The starting design was a nanobody directed at a DUF5615 domain-containing protein from Chloroflexota.

Target: MRLLIDEMWPRFVAQALRERGHDVVSVAERHDLRTRPDAVILAAAVAEGRVVVTENAKDFRPMAQAELRAGRPYPACIFTDDQTWLRTRSGARAGGRLVTALDALLTSGEDVEGELWLSPID

Starting nanobody: EVQLVESGGGLVQAGGSLRLSCVASGIITDSNPLAWYRQPPGNERDWVATIYGSIIAYADSVKGRFTVSRDNAKNTLYLQMNSLEPEDTATYYCWDYLRQIWGQGTLVTVSS

Predicted starting complex, target first:
């Protein structure tokens, strides 16, 4: 499984996962995707065979569901719920926990066929 | 092997309209995301619009004035440009996300 991580997550997350042998890129590393609407990010992810990792289920789910209703493949997404993925005291996201959880998911060989609500590993 | 060819550019007065076409030499489908970009003189290419299945997005600067559409039977992407402004002067390019290819571009000049 190949991933595209939303720019709301720190770019070091993708770097750490690549160091562990996974095919992962961040929107923050992509000049063509930085500051683009979620529709553009989803389109690029689908064209590249990547699953989007994002906290923004509110914007991504309606688009993915519309494709399914039109008889096209559901563009797969991994969602990080804000209640589950709390920010640090400085307001930064806990990227290290995301690396751990995504590494476990990618190592498991599990495919995401629709949407997955990712849980941290305690 | 697949090529994209833009056409329909030209000189137009502010407030006018143009319709751009991008013809692909290969088959395109609704699952093939496509986009329009533009490069103003002396500047970088900038995103204009994307179409992917039922998903359509526009840059804020063109929203409400430009409309992207596609005709898969003709392997063609369109950009309808209305209420043109001098700031819309640029070379317009189509982009195929799947094949990672650009067209050659078509020049639009909007005079005040």
């Amino acid at each position: 499984m190949r991933l595209l991580i939303d720019e709301m997550w720190p770019r070091f997350v993708a770097q750490a996962l690549r160091e562990r042998g996974h095919d992962v890129v961040s929107v923050a590393e992509r000049h063509d995707l930085r500051t683009r609407p979620d529709a553009v990010i989803l389109a690029a992810a689908v064209a590249e065979g990547r699953v989007v990792v994002t906290e923004n289920a509110k914007d991504f789910r309606p688009m993915a569901q519309a494709e399914l209703r039109a008889g096209r493949p559901y563009p797969a997404c991994i969602f990080t719920d804000d209640q589950t993925w709390l920010r640090t005291r400085s307001g930064a996201r806990a990227g290290g926990r995301l690396v751990t959880a995504l590494d476990a998911l990618l190592t498991s060989g599990e495919d995401v066929e629709g949407e997955l609500w990712l849980s941290p590993i305690d | 092997e697949v090529q994209l060819v833009e056409s329909g550019g030209g000189l137009v007065q502010a407030g006018g309209s143009l319709r751009l076409s991008c013809v692909a030499s290969g088959i395109i489908t609704d699952s093939n995301p496509l986009a329009w970009y533009r490069q103003p003189p002396g500047n970088e290419r900038d995103w204009v619009a994307t179409i992917y299945g039922s998903i359509i997005a526009y840059a804020d600067s063109v929203k409400g004035r430009f409309t992207v559409s596609r005709d898969n039977a003709k392997n063609t992407l369109y950009l309808q440009m209305n209420s043109l402004e001098p700031e819309d002067t640029a070379t317009y390019y189509c982009w195929d996300y799947l094949r990672q290819i650009w067209g050659q571009g078509t020049l639009v000049t909007v005079s005040s």

Residues are numbered sequentially along each chain, not by an antibody convention. All structures and binding outcomes here were computed, not measured.

The nanobody lay across an alanine-rich target helix, with its P33, Y52, Y97 and L98 covering the target's A43, A44, V46 and A47. In CDR2, I55 packed against target A39, M63 and E67, and S54 hydrogen-bonded to E67. Framework W47 rested on target R36, P37 and V40. At the edges, binder D30 and D46 formed salt bridges with target R72 and R36, respectively.

Each design below carried swaps in the nanobody and was compared with the incumbent, the best design up to that point.

## Design 1: Y52M

For Y52M, predicted binding was higher. Methionine kept the tyrosine's contacts with target A43 and V46 and also reached L42, while binder A57 settled against target P37. A flexible, nonpolar chain probably fitted this helix face better than a rigid ring. This design became the incumbent.

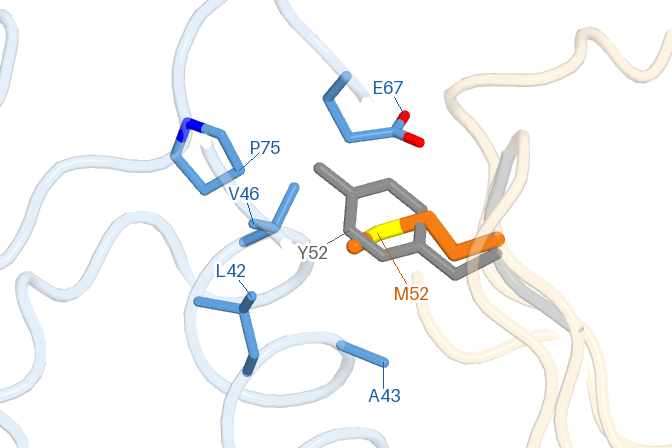
Y52M near target L42, A43 and V46, with the old side chain gray, the new one orange and target residues blue. Each close-up shows one of several predicted models, with close polar atoms joined by dashes; the text counts only contacts that most of the models share.

## Design 2: G53L

G53L sent predicted binding far below the incumbent's. The CDR2 glycine had only grazed target E67 and R72, yet with leucine no reliable bound arrangement emerged. The loop may need glycine's small size or backbone freedom here.

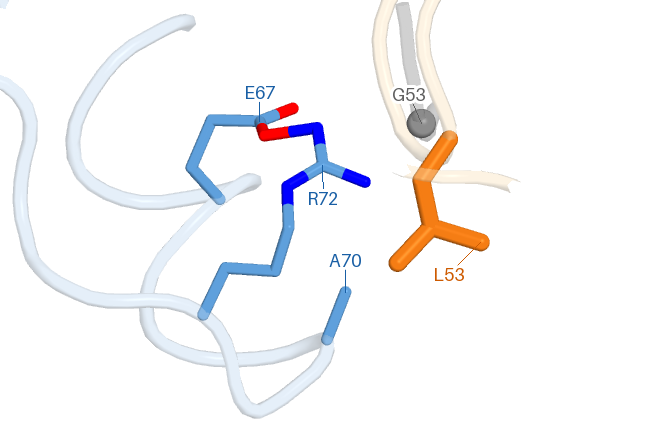
G53L beside target E67, A70 and R72.

## Design 3: I55M/A57P

I55M/A57P yielded a binder expected to grip far less firmly. M55 touched the same target residues as isoleucine, and P57 added target A39 to the existing P37 contact. These contacts do not explain the loss, and neither swap can be blamed alone.

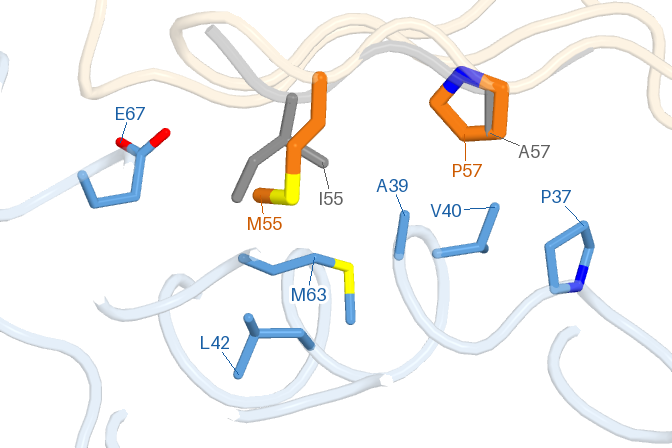
I55M/A57P among target P37, A39, M63 and E67.

## Design 4: D30E/T50M

With D30E/T50M in place, predicted binding rose. In CDR1, E30 still lay against target R72, though without the salt bridge. In CDR2, T50 had hardly reached target V40 and A43, whereas methionine packed against both and A39. Filling that nonpolar space is a plausible explanation, but the swaps were not separated. Both joined Y52M in the incumbent.

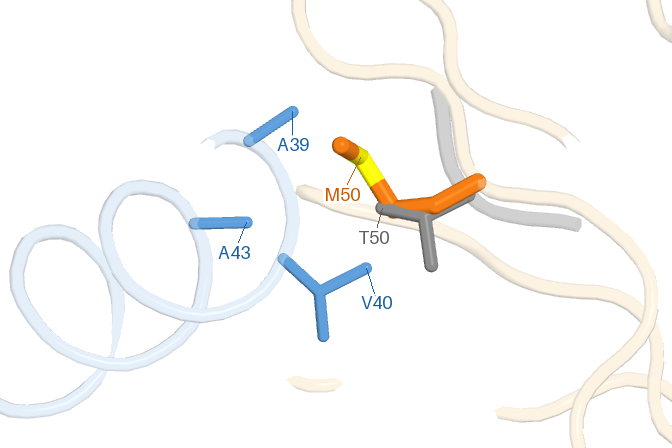
T50M facing target A39, V40 and A43.

## Design 5: S54T/Y97G

The S54T/Y97G design was predicted to bind about as tightly as the incumbent. Threonine preserved serine's hydrogen bonds to target E67. Removing the CDR3 tyrosine gave up packing on target V40 and A44, but binder P33 and L98 picked up V46, and W95 picked up A47, perhaps compensating. The incumbent stayed.

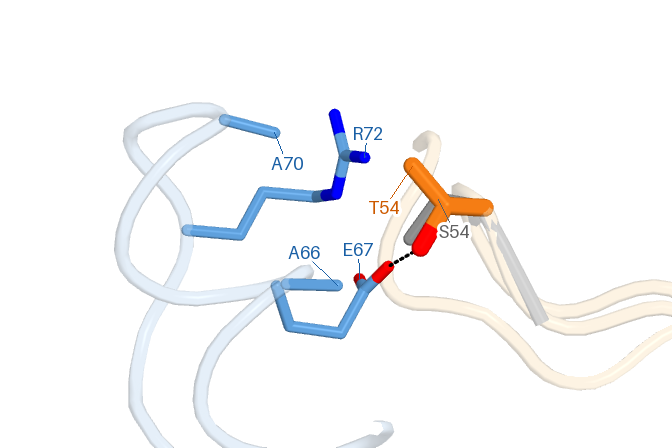
S54T near target A66, E67 and R72.

## Design 6: G53Y/L98W

For G53Y/L98W, computed binding was far lower. Y53 leaned on target R72, while binder E30 lost its contact there and the D46 salt bridge to target R36 disappeared. W98 covered target A47, as leucine had. Design 2 casts suspicion on position 53, although the tryptophan may have contributed.

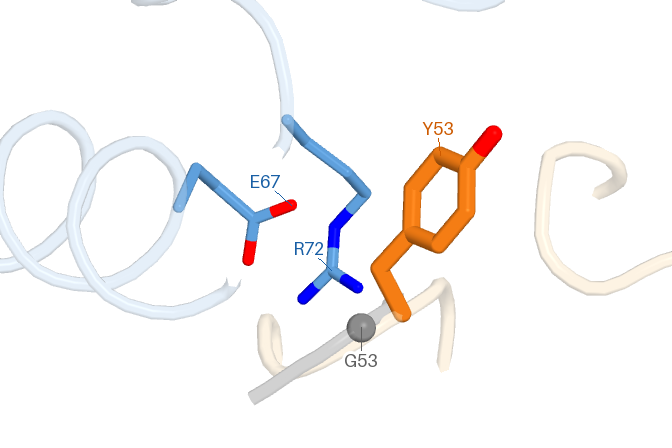
G53Y beside target E67 and R72.

## Design 7: G53Y/S54G

G53Y/S54G brought predicted binding sharply down. The model could not place this binder with confidence, so its contacts are unknown. Moving the glycine one position along apparently did not make up for a bulky residue at 53.

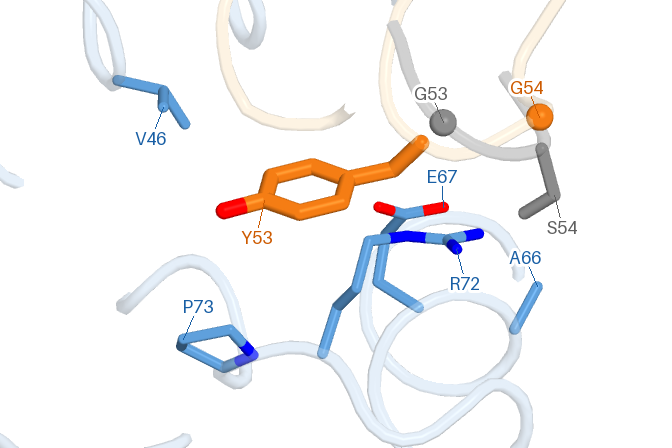
G53Y/S54G laid onto the earlier design's pose, near target V46, E67 and R72.

## Design 8: A57Y

A57Y gave a binder predicted to hold the target much less firmly. In the incumbent, alanine only brushed target A39. Tyrosine packed on target P37, but binder W47 lost its own contact with that proline. The ring may have crowded a useful neighbor, and new contacts from binder I55 and Y97 evidently did not compensate.

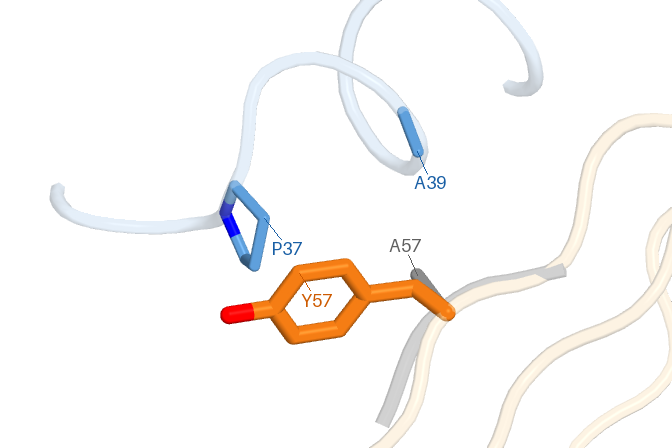
A57Y next to target P37 and A39.

## Design 9: S54G

With S54G, modelled binding stayed about level. Glycine lost the side-chain hydrogen bond to target E67 but kept the backbone one, while binder Y97 gained hydrogen bonds to target R30 and E48. The serine hydroxyl thus seemed dispensable, which points to G53Y as the main problem in design 7. The incumbent kept its serine.

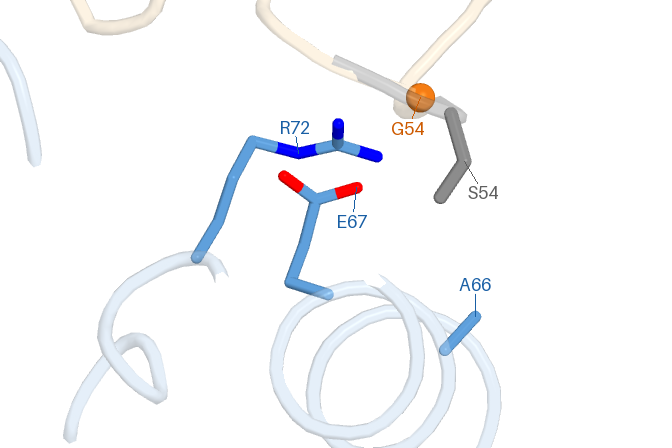
S54G near target A66, E67 and R72.

## Design 10: I55R

The I55R design was predicted to bind far more loosely. Isoleucine had nestled against target A39, M63 and E67, whereas arginine left no dependable pose. A long, charged chain probably suited this largely nonpolar site poorly, despite the nearby glutamate.

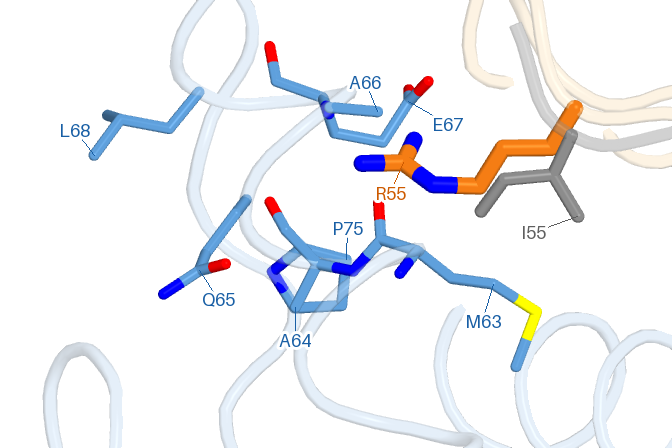
I55R laid onto the earlier design's pose, near target M63, A66 and E67.

## Design 11: E30L

For E30L, predicted binding was steady. Glutamate had packed against target R72, and leucine scarcely reached it. That contact apparently contributed little in this background. E30 was retained.

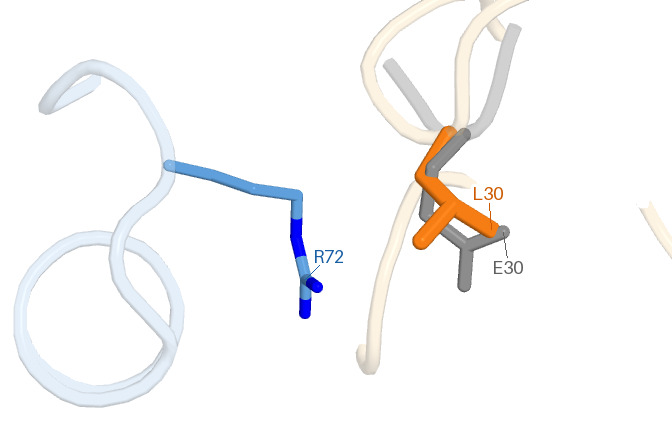
E30L beside target R72.

## Design 12: G53L/L98Y

G53L/L98Y put expected binding well below the incumbent's by a wide margin. No trustworthy complex was obtained. G53L alone had done the same in design 2, so this says little about tyrosine at 98.

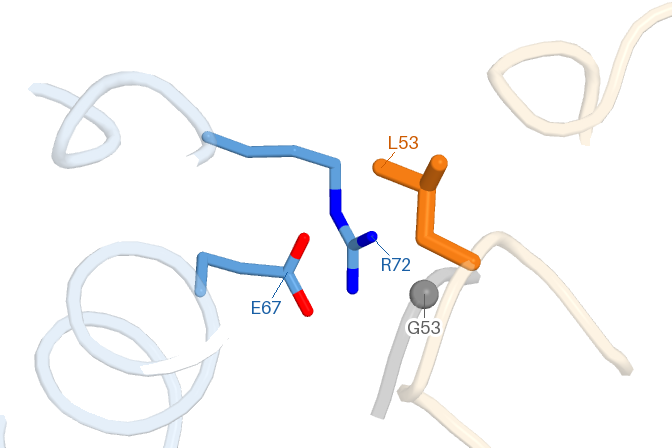
G53L near target E67 and R72.

## Design 13: S31R

S31R yielded a binder predicted to grip more firmly. The CDR1 serine had only skimmed target V46 and R72, while arginine packed against V46 and P73, probably using the nonpolar stretch of its long side chain. Binder E30 formed a salt bridge with target R72, I55 reached target L42, and Y97 hydrogen-bonded to target R30. The D46 salt bridge and M52's contact with L42 were lost. This became the incumbent.

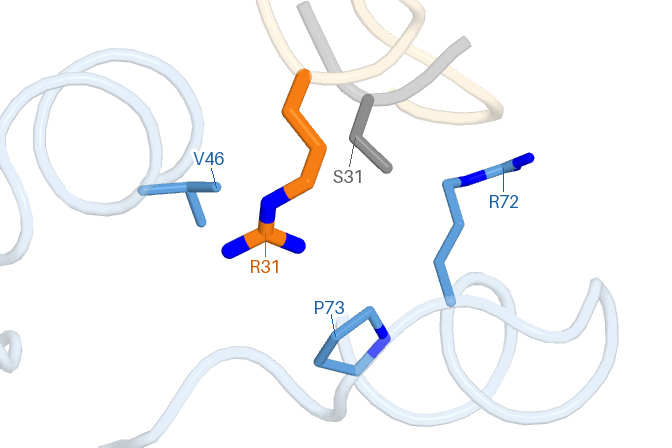
S31R among target V46, R72 and P73.

## Design 14: R31N/M52Y

With R31N/M52Y, predicted binding fell steeply. The shorter asparagine lost target V46 and made only glancing contact with R72 and P73, and the binder's E30 salt bridge disappeared. Y52 touched target A43 and V46, just as methionine had. Both swaps removed residues that had helped individually, so both may have contributed.

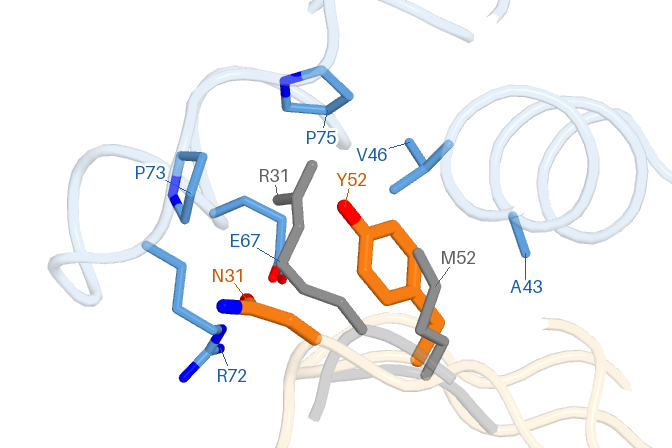
R31N/M52Y near target A43, V46, R72 and P73.

## Design 15: Y97F

The Y97F design was expected to bind more loosely. In this incumbent, tyrosine hydrogen-bonded to target R30 and E48 and packed on A44, A47 and E48. Without the hydroxyl, those bonds vanished and the ring lay against V40, A43 and A44. The hydroxyl probably anchored the ring here, although design 5 had tolerated glycine alongside S54T in an earlier background.

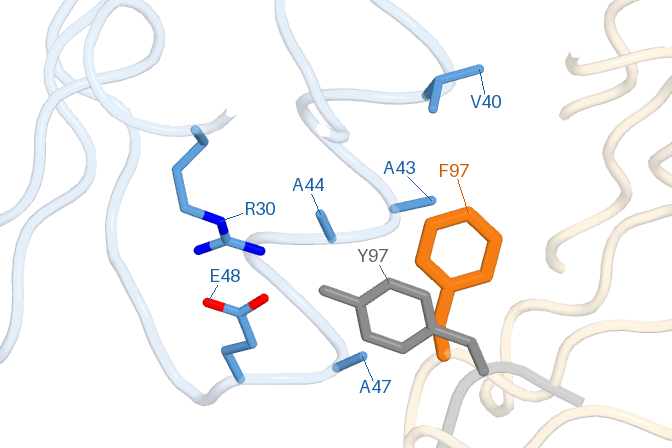
Y97F among target R30, V40, A44 and E48.

## Design 16: S54D

For S54D, computed binding was lower. Aspartate kept the backbone hydrogen bond to target E67 but placed a negative charge beside it. It also formed a salt bridge with target R72, while binder E30 lost its own. Since neutral threonine and glycine had been tolerated, charge repulsion is a likely cause.

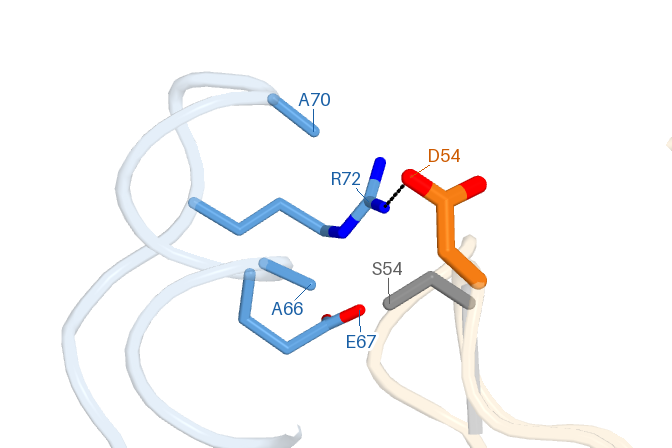
S54D near target E67 and R72.

## Design 17: R31S/Y58M

R31S/Y58M took predicted binding down. Serine surrendered arginine's packing on target V46 and P73. Y58 had only brushed target P37, and methionine made no lasting contact. Undoing design 13 could account for the drop, leaving the effect of Y58M uncertain.

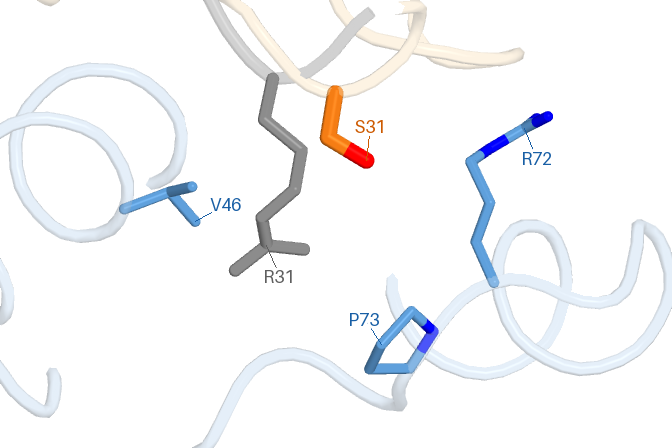
R31S near target V46, R72 and P73.

## The best design

Design 13 was the best overall, carrying D30E/S31R/T50M/Y52M. It was predicted to bind far better than the starting nanobody, with a confidently modelled interface.

Final nanobody: EVQLVESGGGLVQAGGSLRLSCVASGIITERNPLAWYRQPPGNERDWVAMIMGSIIAYADSVKGRFTVSRDNAKNTLYLQMNSLEPEDTATYYCWDYLRQIWGQGTLVTVSS

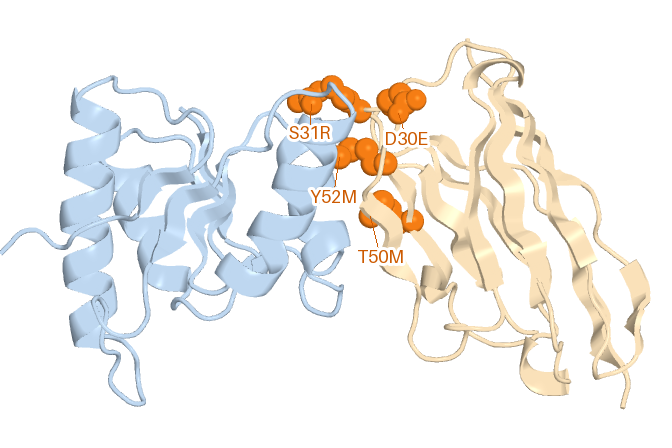
The final complex, with the target pale blue, the binder pale orange and side chains that differ from the start as orange spheres.

## What this target wants

The predictions favored nonpolar coverage of the target helix from A39 to A47. Flexible methionines at binder positions 50 and 52 supplied it, though only the one at 52 was tested alone. Binder P33, W47, I55 and L98 completed the packing. At the rim, the predictions favored a long side chain at 31, with arginine reaching target V46 and P73, and tyrosine over phenylalanine at 97, bonding to target R30 and E48.

In CDR2, they favored glycine at 53, isoleucine at 55, alanine at 57 and a small, neutral residue at 54 whose backbone could bond to target E67. The edge salt bridges seemed less important: binder position 30 tolerated leucine, and the best design lacked the D46 bridge. The changes to avoid, by these predictions, were bulk at 53 or 57, arginine at 55, and a negative charge at 54 beside the target's E67.